# Fitting a nanobody to a PIN domain-containing protein

The site on this PIN domain-containing protein from Bacillota posed a problem of mixed chemistry. Its helices, strands and loops set aliphatic and aromatic side chains among arginines and carboxylates. A partner had to cover greasy surface without stranding a charge away from water.

Target sequence: MEYISSDTNVWIDFSVIGRTELPFRLPYTYIMNSDAIDDELLSPVGLCSELLRCGLVSVDLTIEEFDLAEEFGPRYPQLSIYDRIALAIAKVRKIVLLTGDGALRKAAKCESTLRRRQLQRLP

Starting nanobody (VHH), 116 residues: EVQLVESGGGLVQAGGSLRLFCAASGFTFNDYWVAWLRQAPGKRREWVALITDDGYAEYADSVKDRFTISRDNAKNTVSLQMNSLKPEDTAIYFCARFLFGSSVLWGQGTQVTVSS

Predicted starting complex, target first:
């Protein structure tokens, strides 16, 4: 099963179209840092709980990931702390980063991190 | 300028058919997911159908087996074939393109009216 690191805004799009469960029908496991979940998935009300129920995996940062996210601050000042965390998770764990944010995609390219703008069905 | 334009709406008798089109300008649909939603008077906007970038389609239970979503990347369009139309299908139909982690792009909508 393929693991995916996602930024926060991915889930807002699915909530807006009323199909929050749809990504979880694909053969992926989605990972977000626990602090990002708690701090940025507050709106709409119930989104955080729904995503966790659907299978979103909450993880704590390793020391390596924390240190790398801190290094990304000066390197990519346009990224939020939670964007830097998503990138660090993707880089350290060698998993795909899912984001539609152009700045985050560019940073992922500079870090040689696999990235996707959209979900694809596996063959 | 980046936009979506819906067309193909109109007045139709119950049991009839319509085909809606969603045309993209300023970008190509190739890598995007596209959804159709509808909003009836006094109701919340509801999801109708979705098509992924690789052509996998999903439908709301209320339209399953009657509606077909398809994409034509060469023409840069997405369409919704609506068969066996019912008065409860009366609504403004919107197409929406979305990038994961970016804002949703909406069309202006096209009116579908199904008379009994």
């Amino acid at each position: 099963m393929e693991y995916i690191s996602s930024d926060t805004n991915v889930w807002i799009d699915f909530s807006v179209i009323g199909r929050t469960e749809l990504p979880f029908r694909l053969p992926y496991t989605y990972i977000m840092n626990s602090d990002a979940i708690d701090d940025e998935l507050l709106s709409p009300v119930g989104l955080c709980s729904e995503l966790l129920r659907c299978g979103l995996v909450s993880v704590d940062l390793t020391i390596e990931e924390f240190d790398l996210a801190e290094e990304f601050g000066p390197r990519y000042p346009q990224l939020s702390i939670y964007d830097r965390i998503a990138l660090a998770i993707a880089k350290v764990r060698k998993i795909v980063l899912l984001t539609g944010d152009g700045a985050l995609r560019k940073a992922a390219k500079c870090e040689s991190t696999l990235r996707r703008r959209q979900l694809q069905r596996l063959p | 300028e980046v936009q979506l334009v819906e067309s193909g709406g109109g007045l139709v008798q119950a049991g009839g058919s319509l085909r809606l089109f969603c045309a993209a300008s300023g970008f190509t649909f190739n890598d995007y997911w596209v959804a159709w939603l509808r909003q009836a008077p006094g109701k919340r906007r509801e999801w109708v159908a979705l098509i992924t970038d690789d052509g996998y389609a999903e439908y709301a239970d209320s339209v399953k087996d009657r509606f077909t979503i398809s994409r034509d990347n060469a023409k840069n369009t997405v369409s919704l074939q609506m068969n066996s139309l019912k008065p409860e299908d009366t609504a403004i139909y919107f197409c929406a393109r979305f990038l994961f982690g970016s804002s949703v792009l909406w069309g202006q909508g096209t009116q579908v009216t199904v008379s009994s």

All structures and outcomes here came from computation, not from experiment. Residues are numbered sequentially along each chain, not by an antibody scheme. Each mutant was made from the running best, initially the starting design, and all changes were in the binder.

## E58D/L99R

E58->D/L99->R shortened an acid in CDR2 and put a positive charge in CDR3. The starting design had no reliable pose, so neither old residue had known contacts. The predicted verdict was an equivalent binder. This mutant could not be placed reliably either, and it was set aside.

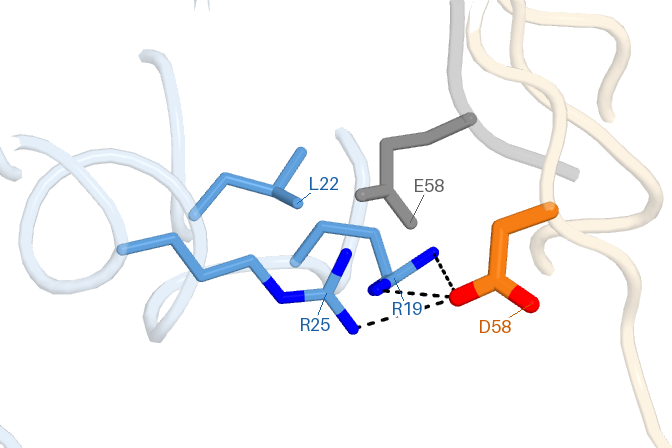
E58->D near target R19, L22 and R25, with the old side chain gray, the new one orange and target residues blue. Throughout, dashed lines are the polar contacts of just the one model drawn; a bond that most other predictions lack is treated as absent in the text.

## F98I/L99F/G101S

F98->I/L99->F/G101->S altered CDR3 residues that still had no assignable partners. The changes appeared inconsequential for predicted binding. A pose did emerge: I98 lay against target D13, F14 and I17, F99 against target R117 and Q118, and S101 hydrogen-bonded to target N9 and G100. Plausible contacts alone brought no gain, and the starting design remained the running best.

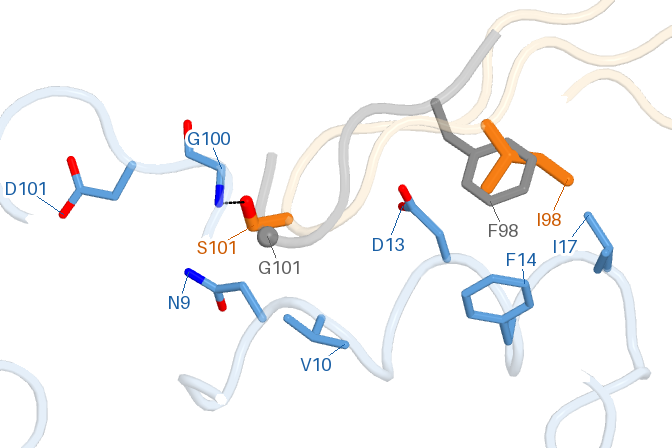
G101->S and F98->I with target N9, D13, F14, I17 and G100.

## L50I/L99H/G101P

L50->I/L99->H/G101->P introduced a branched isomer in CDR2 and an imidazole and a proline in CDR3, again at positions without known contacts. The mutant was predicted to be a weaker binder than the running best. It had no trustworthy pose, so contacts could not explain the decline.

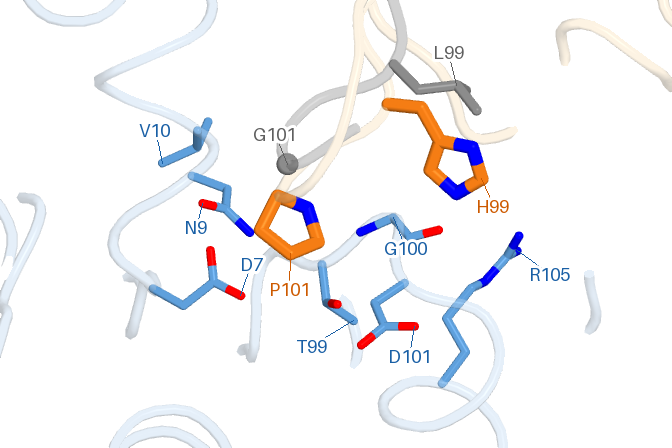
G101->P and L99->H near target D7, N9, V10, G100 and R105.

## T52D/F98L/L99F

T52->D/F98->L/L99->F added an acid to CDR2 and swapped aromatic and aliphatic neighbours in CDR3, none of them previously placed on the target. The binder bearing these changes was predicted to stick far better, and it became the running best.

D52 hydrogen-bonded to target Y28. Binder L98 settled against target D13 and F14, while F99 met target G100 and made a backbone hydrogen bond to D13. Anchoring both loops at once may have fixed the pose. F99 had appeared earlier without benefit, so the combination probably mattered.

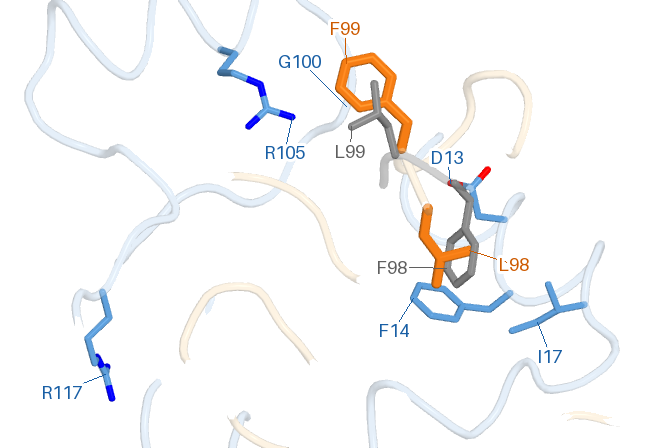
L99->F and F98->L with target D13, F14, I17 and G100.

## G55L/S102N

G55->L/S102->N replaced a CDR2 glycine with no lasting contact and a CDR3 serine that grazed target D13 and G100. According to the prediction, the mutant probably bound better, and it was carried forward.

L55 only brushed target R117, and N102 only brushed D13. Nearby, however, binder D54 gained packing and a salt bridge with target R115. The benefit may have been indirect, perhaps because replacing a flexible glycine steadied CDR2.

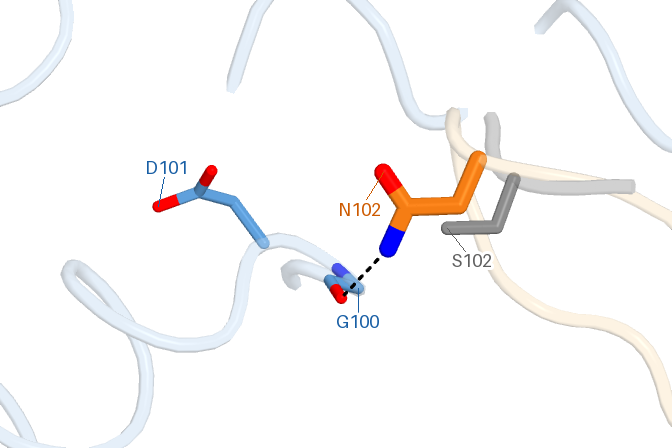
S102->N beside target G100 and D101.

## Y32D/L98I

Y32->D/L98->I changed a CDR1 tyrosine that had no steady partner and the leucine resting on target F14. Seemingly, the predicted affinity was about the same, and the running best stayed.

I98 lay against target D13 and F14, and D32 skimmed target R105. Binder D31 lost its salt bridge to R105, while binder W33 and D54 lost packing on target Y30 and R115, respectively. These losses had no evident cost, and position 98 seemed to accept either isomer.

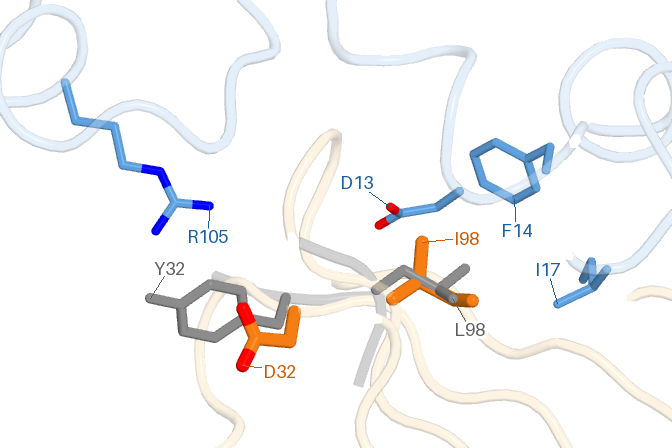
L98->I and Y32->D with target D13, F14, I17 and R105.

## G101P/V104D

G101->P/V104->D changed a glycine whose backbone hydrogen-bonded to that of target N9, and a valine lying on target D13 and V16. The computed verdict was a severely impaired binder.

P101 touched target V16, D104 found no lasting partner, and the pose shifted, breaking salt bridges to target R105 and R115. Proline lacks a backbone NH, and a carboxylate would face repulsion near D13, so either change could have been responsible.

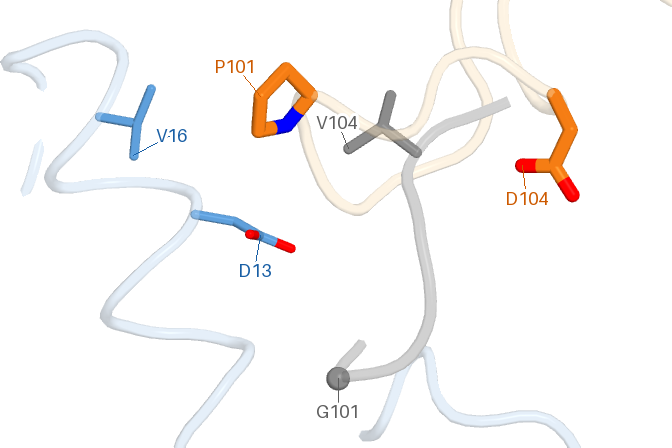
G101->P and V104->D with target D13 and V16, the old binder laid onto the new pose.

## L55E/Y56L/E58W

L55->E/Y56->L/E58->W reworked CDR2. L55 had grazed target R117, Y56 had rested on target P27 and Y28, and E58 had formed a salt bridge with target R25. The changes appeared highly detrimental to predicted binding. No reliable pose remained. Giving up an aromatic contact and a charge pair together was a plausible cause, though their shares could not be separated.

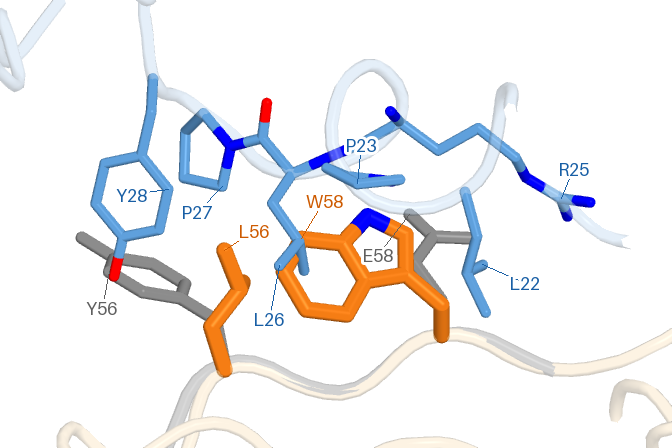
Y56->L and E58->W near target R25, P27 and Y28, the mutant laid onto the earlier design's pose.

## N30D/Y32G/N102S

N30->D/Y32->G/N102->S changed CDR1 residues with no steady contacts and restored serine where asparagine had brushed target D13. The mutant was predicted to be a stronger binder, and it became the running best.

D30 skimmed target Q118, S102 skimmed D13, and G32 had no lasting partner. The new packing arose elsewhere, between binder D52 and target L26 and between binder L98 and target I17. Removing the tyrosine may have let the loops seat more closely, even though binder R97 now approached the like charge of target R105. No change was tested alone.

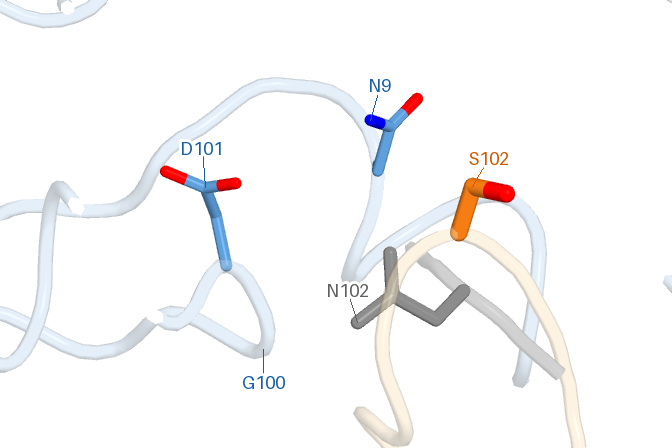
N102->S beside target N9, G100 and D101.

## L55G/F99R

L55->G/F99->R removed a leucine that by now had no steady contact and a phenylalanine nestled among target V10, D13, F14 and L98. The binder bearing them was predicted to stick worse than the running best.

R99 kept the backbone hydrogen bond to D13 but lost the ring's packing, and binder F100 moved against target V10. A charged side chain probably suited this largely nonpolar hollow poorly, although the returning glycine may also have contributed.

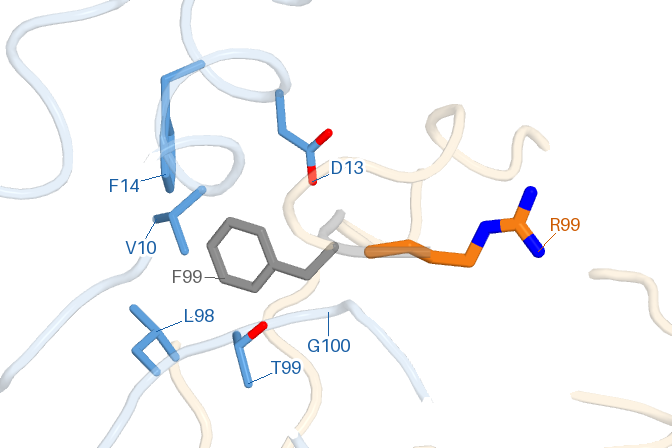
F99->R with target V10, D13, F14 and L98.

## D30T/D52F/D54Y

D30->T/D52->F/D54->Y removed three acids. D30 had grazed target Q118, D52 had contacted target L26 and hydrogen-bonded to Y28, and D54 had lain against target R115, close to the like-charged E2. In the model, the mutant probably bound far worse.

F52 retained L26 but lost Y28, Y54 merely brushed Q118, and T30 had no steady partner. The pose shifted, pulling binder W33 off target Y28 and L98 and separating binder D31 from target R105. The rings were probably too bulky for positions that had held small polar groups.

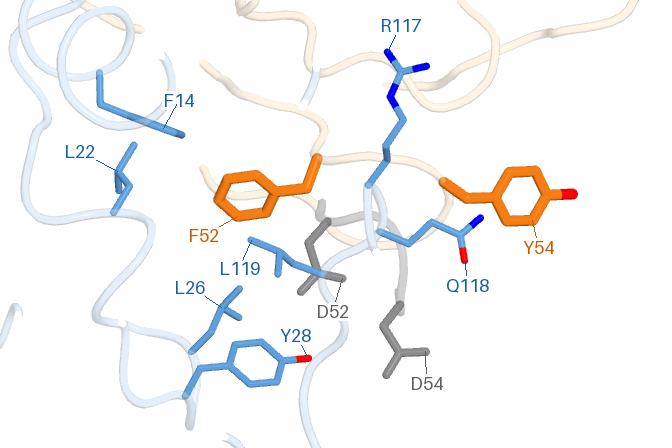
D52->F and D54->Y with target L26, Y28 and Q118.

## D53E/G101L

D53->E/G101->L lengthened the acid paired with target R115 and added a side chain to the glycine now hydrogen-bonded to the backbone of target G100. Seemingly, the predicted affinity was far lower.

The binder adopted a different pose, with L101 against target L98, R117 and Q118, and E53 just reaching target R121. Close backbone pairing may have left no room for leucine, and the longer acid may have fitted R115 less well.

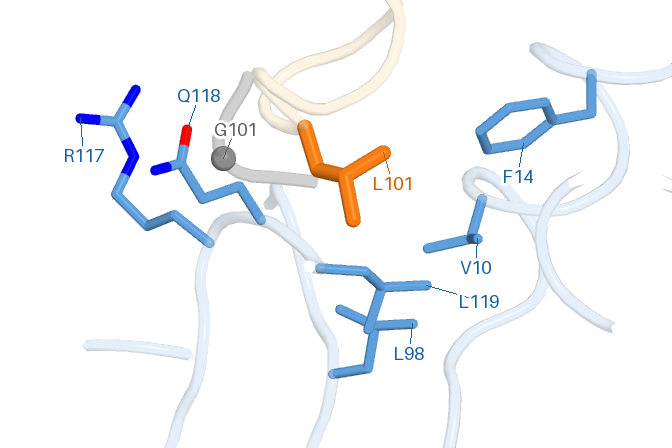
G101->L with target L98, R117 and Q118, the old binder laid onto the new pose.

## D52T/F99L

D52->T/F99->L restored two starting residues. D52 had engaged target L26 and Y28, and F99 had filled the hollow formed by target V10, D13, F14 and L98. The predicted verdict was an impaired binder.

T52 still touched L26 and hydrogen-bonded to Y28, though it no longer packed against that tyrosine. L99 kept only the backbone bond to D13. Since the hydrogen bonds survived, lost packing was the likelier cause, suggesting that position 99 needed a ring's size and shape as well as hydrophobicity.

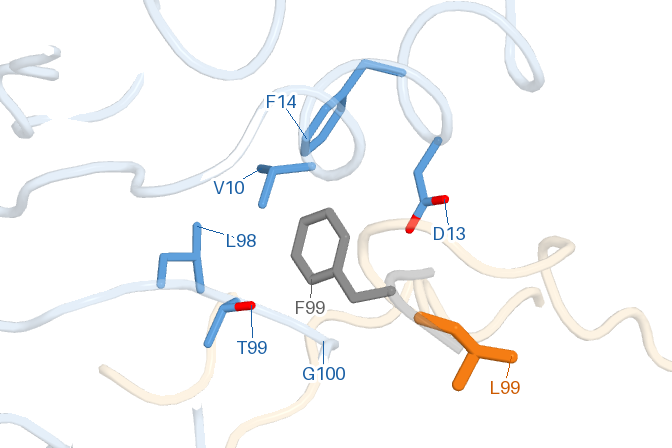
F99->L with target V10, D13, F14 and L98.

## L50Q/D52G/Y56F

L50->Q/D52->G/Y56->F altered the CDR2 residues that met target L22, L26 and Y28, and P27 and Y28, respectively. The changes appeared strongly detrimental to computed binding.

Q50 stayed on L22 and hydrogen-bonded to target R19, but G52 and F56 had no lasting contacts. The pose shifted, and binder W33 again left target Y28 and L98. The new hydrogen bond apparently could not make up for releasing Y28.

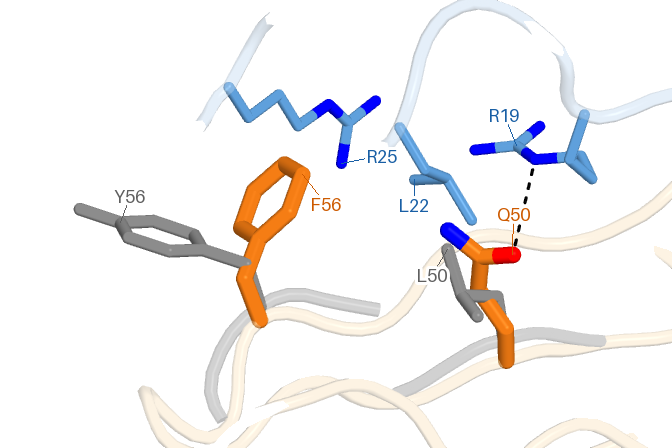
L50->Q and Y56->F with target R19, L22 and R25, the old binder laid onto the new pose.

## D54G/L98M/F99K

D54->G/L98->M/F99->K replaced the acid against target R115, the leucine on target F14 and I17, and the ring in the neighbouring hollow. The mutant was predicted to be a much weaker binder than the running best.

In a different pose, M98 preserved the leucine's contacts, whereas G54 had none that lasted and K99 only grazed F14. As with arginine, a cation seemed a poor substitute for the ring, and losing D54 may have compounded the damage.

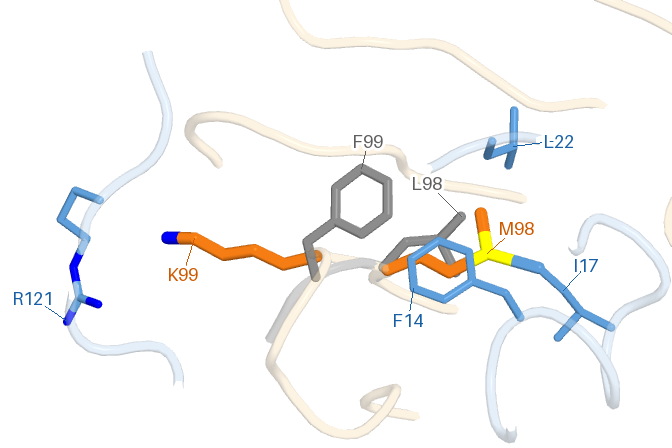
F99->K and L98->M with target F14, I17, L22 and R121, the old binder laid onto the new pose.

## R97K/F100M/V104F

R97->K/F100->M/V104->F changed CDR3. R97 had sat near target R105, F100 had skimmed target D13 and G100, and V104 had rested on target D13 and V16. The binder bearing these changes was predicted to stick far worse. It had no dependable pose to explain why, although a phenyl ring might have crowded the valine's place against the helix.

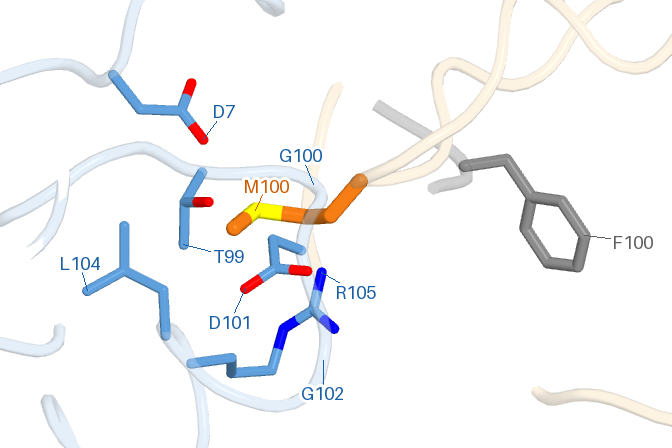
F100->M near target D7, G100, D101 and R105, the mutant laid onto the earlier design's pose.

## The final design and what the target favored

The best design overall was the N30->D/Y32->G/N102->S mutant, which differed from the start by N30->D/Y32->G/T52->D/G55->L/F98->L/L99->F. It had a confidently modelled interface and was predicted to bind far better than the start.

Final sequence: EVQLVESGGGLVQAGGSLRLFCAASGFTFDDGWVAWLRQAPGKRREWVALIDDDLYAEYADSVKDRFTISRDNAKNTVSLQMNSLKPEDTAIYFCARLFFGSSVLWGQGTQVTVSS

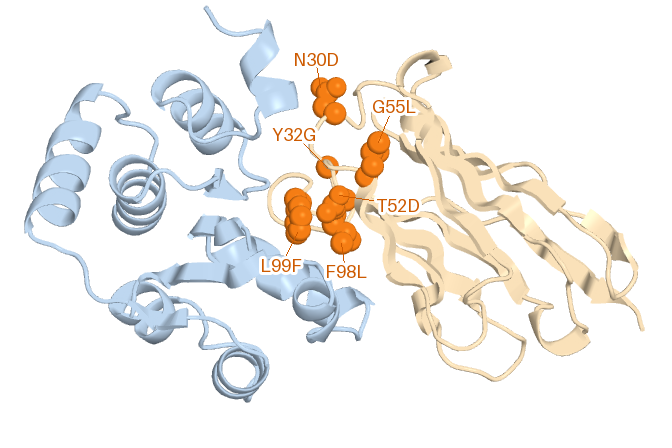
The whole final complex, with the target pale blue, the binder pale orange and side chains that differ from the start as orange spheres.

The predictions favored a nonpolar centre around target F14. Binder F99 filled the hollow beside it, binder position 98 took leucine or isoleucine, and binder W33 spanned target F14, L26, Y28, Y30 and L98. Framework residues extended this cover, with binder L37 and W106 on target I17 and binder W47 on target R19, L22 and R25.

Around that centre, the favored design held target Y28 between a small hydrogen-bonding residue at binder position 52 and binder Y56. Its acids faced target arginines: D31 at R105, D53 and D54 at R115, and E58 at R25. Binder G101 allowed backbone pairing, and the compact V104 fitted against target D13 and V16.

Because changes came in groups, individual assignments remained inferences. On that footing, the predictions argued against a cation or a smaller side chain at binder position 99, proline or leucine at 101, an acid or ring at 104, and stripping CDR2 of its acids or its tyrosine.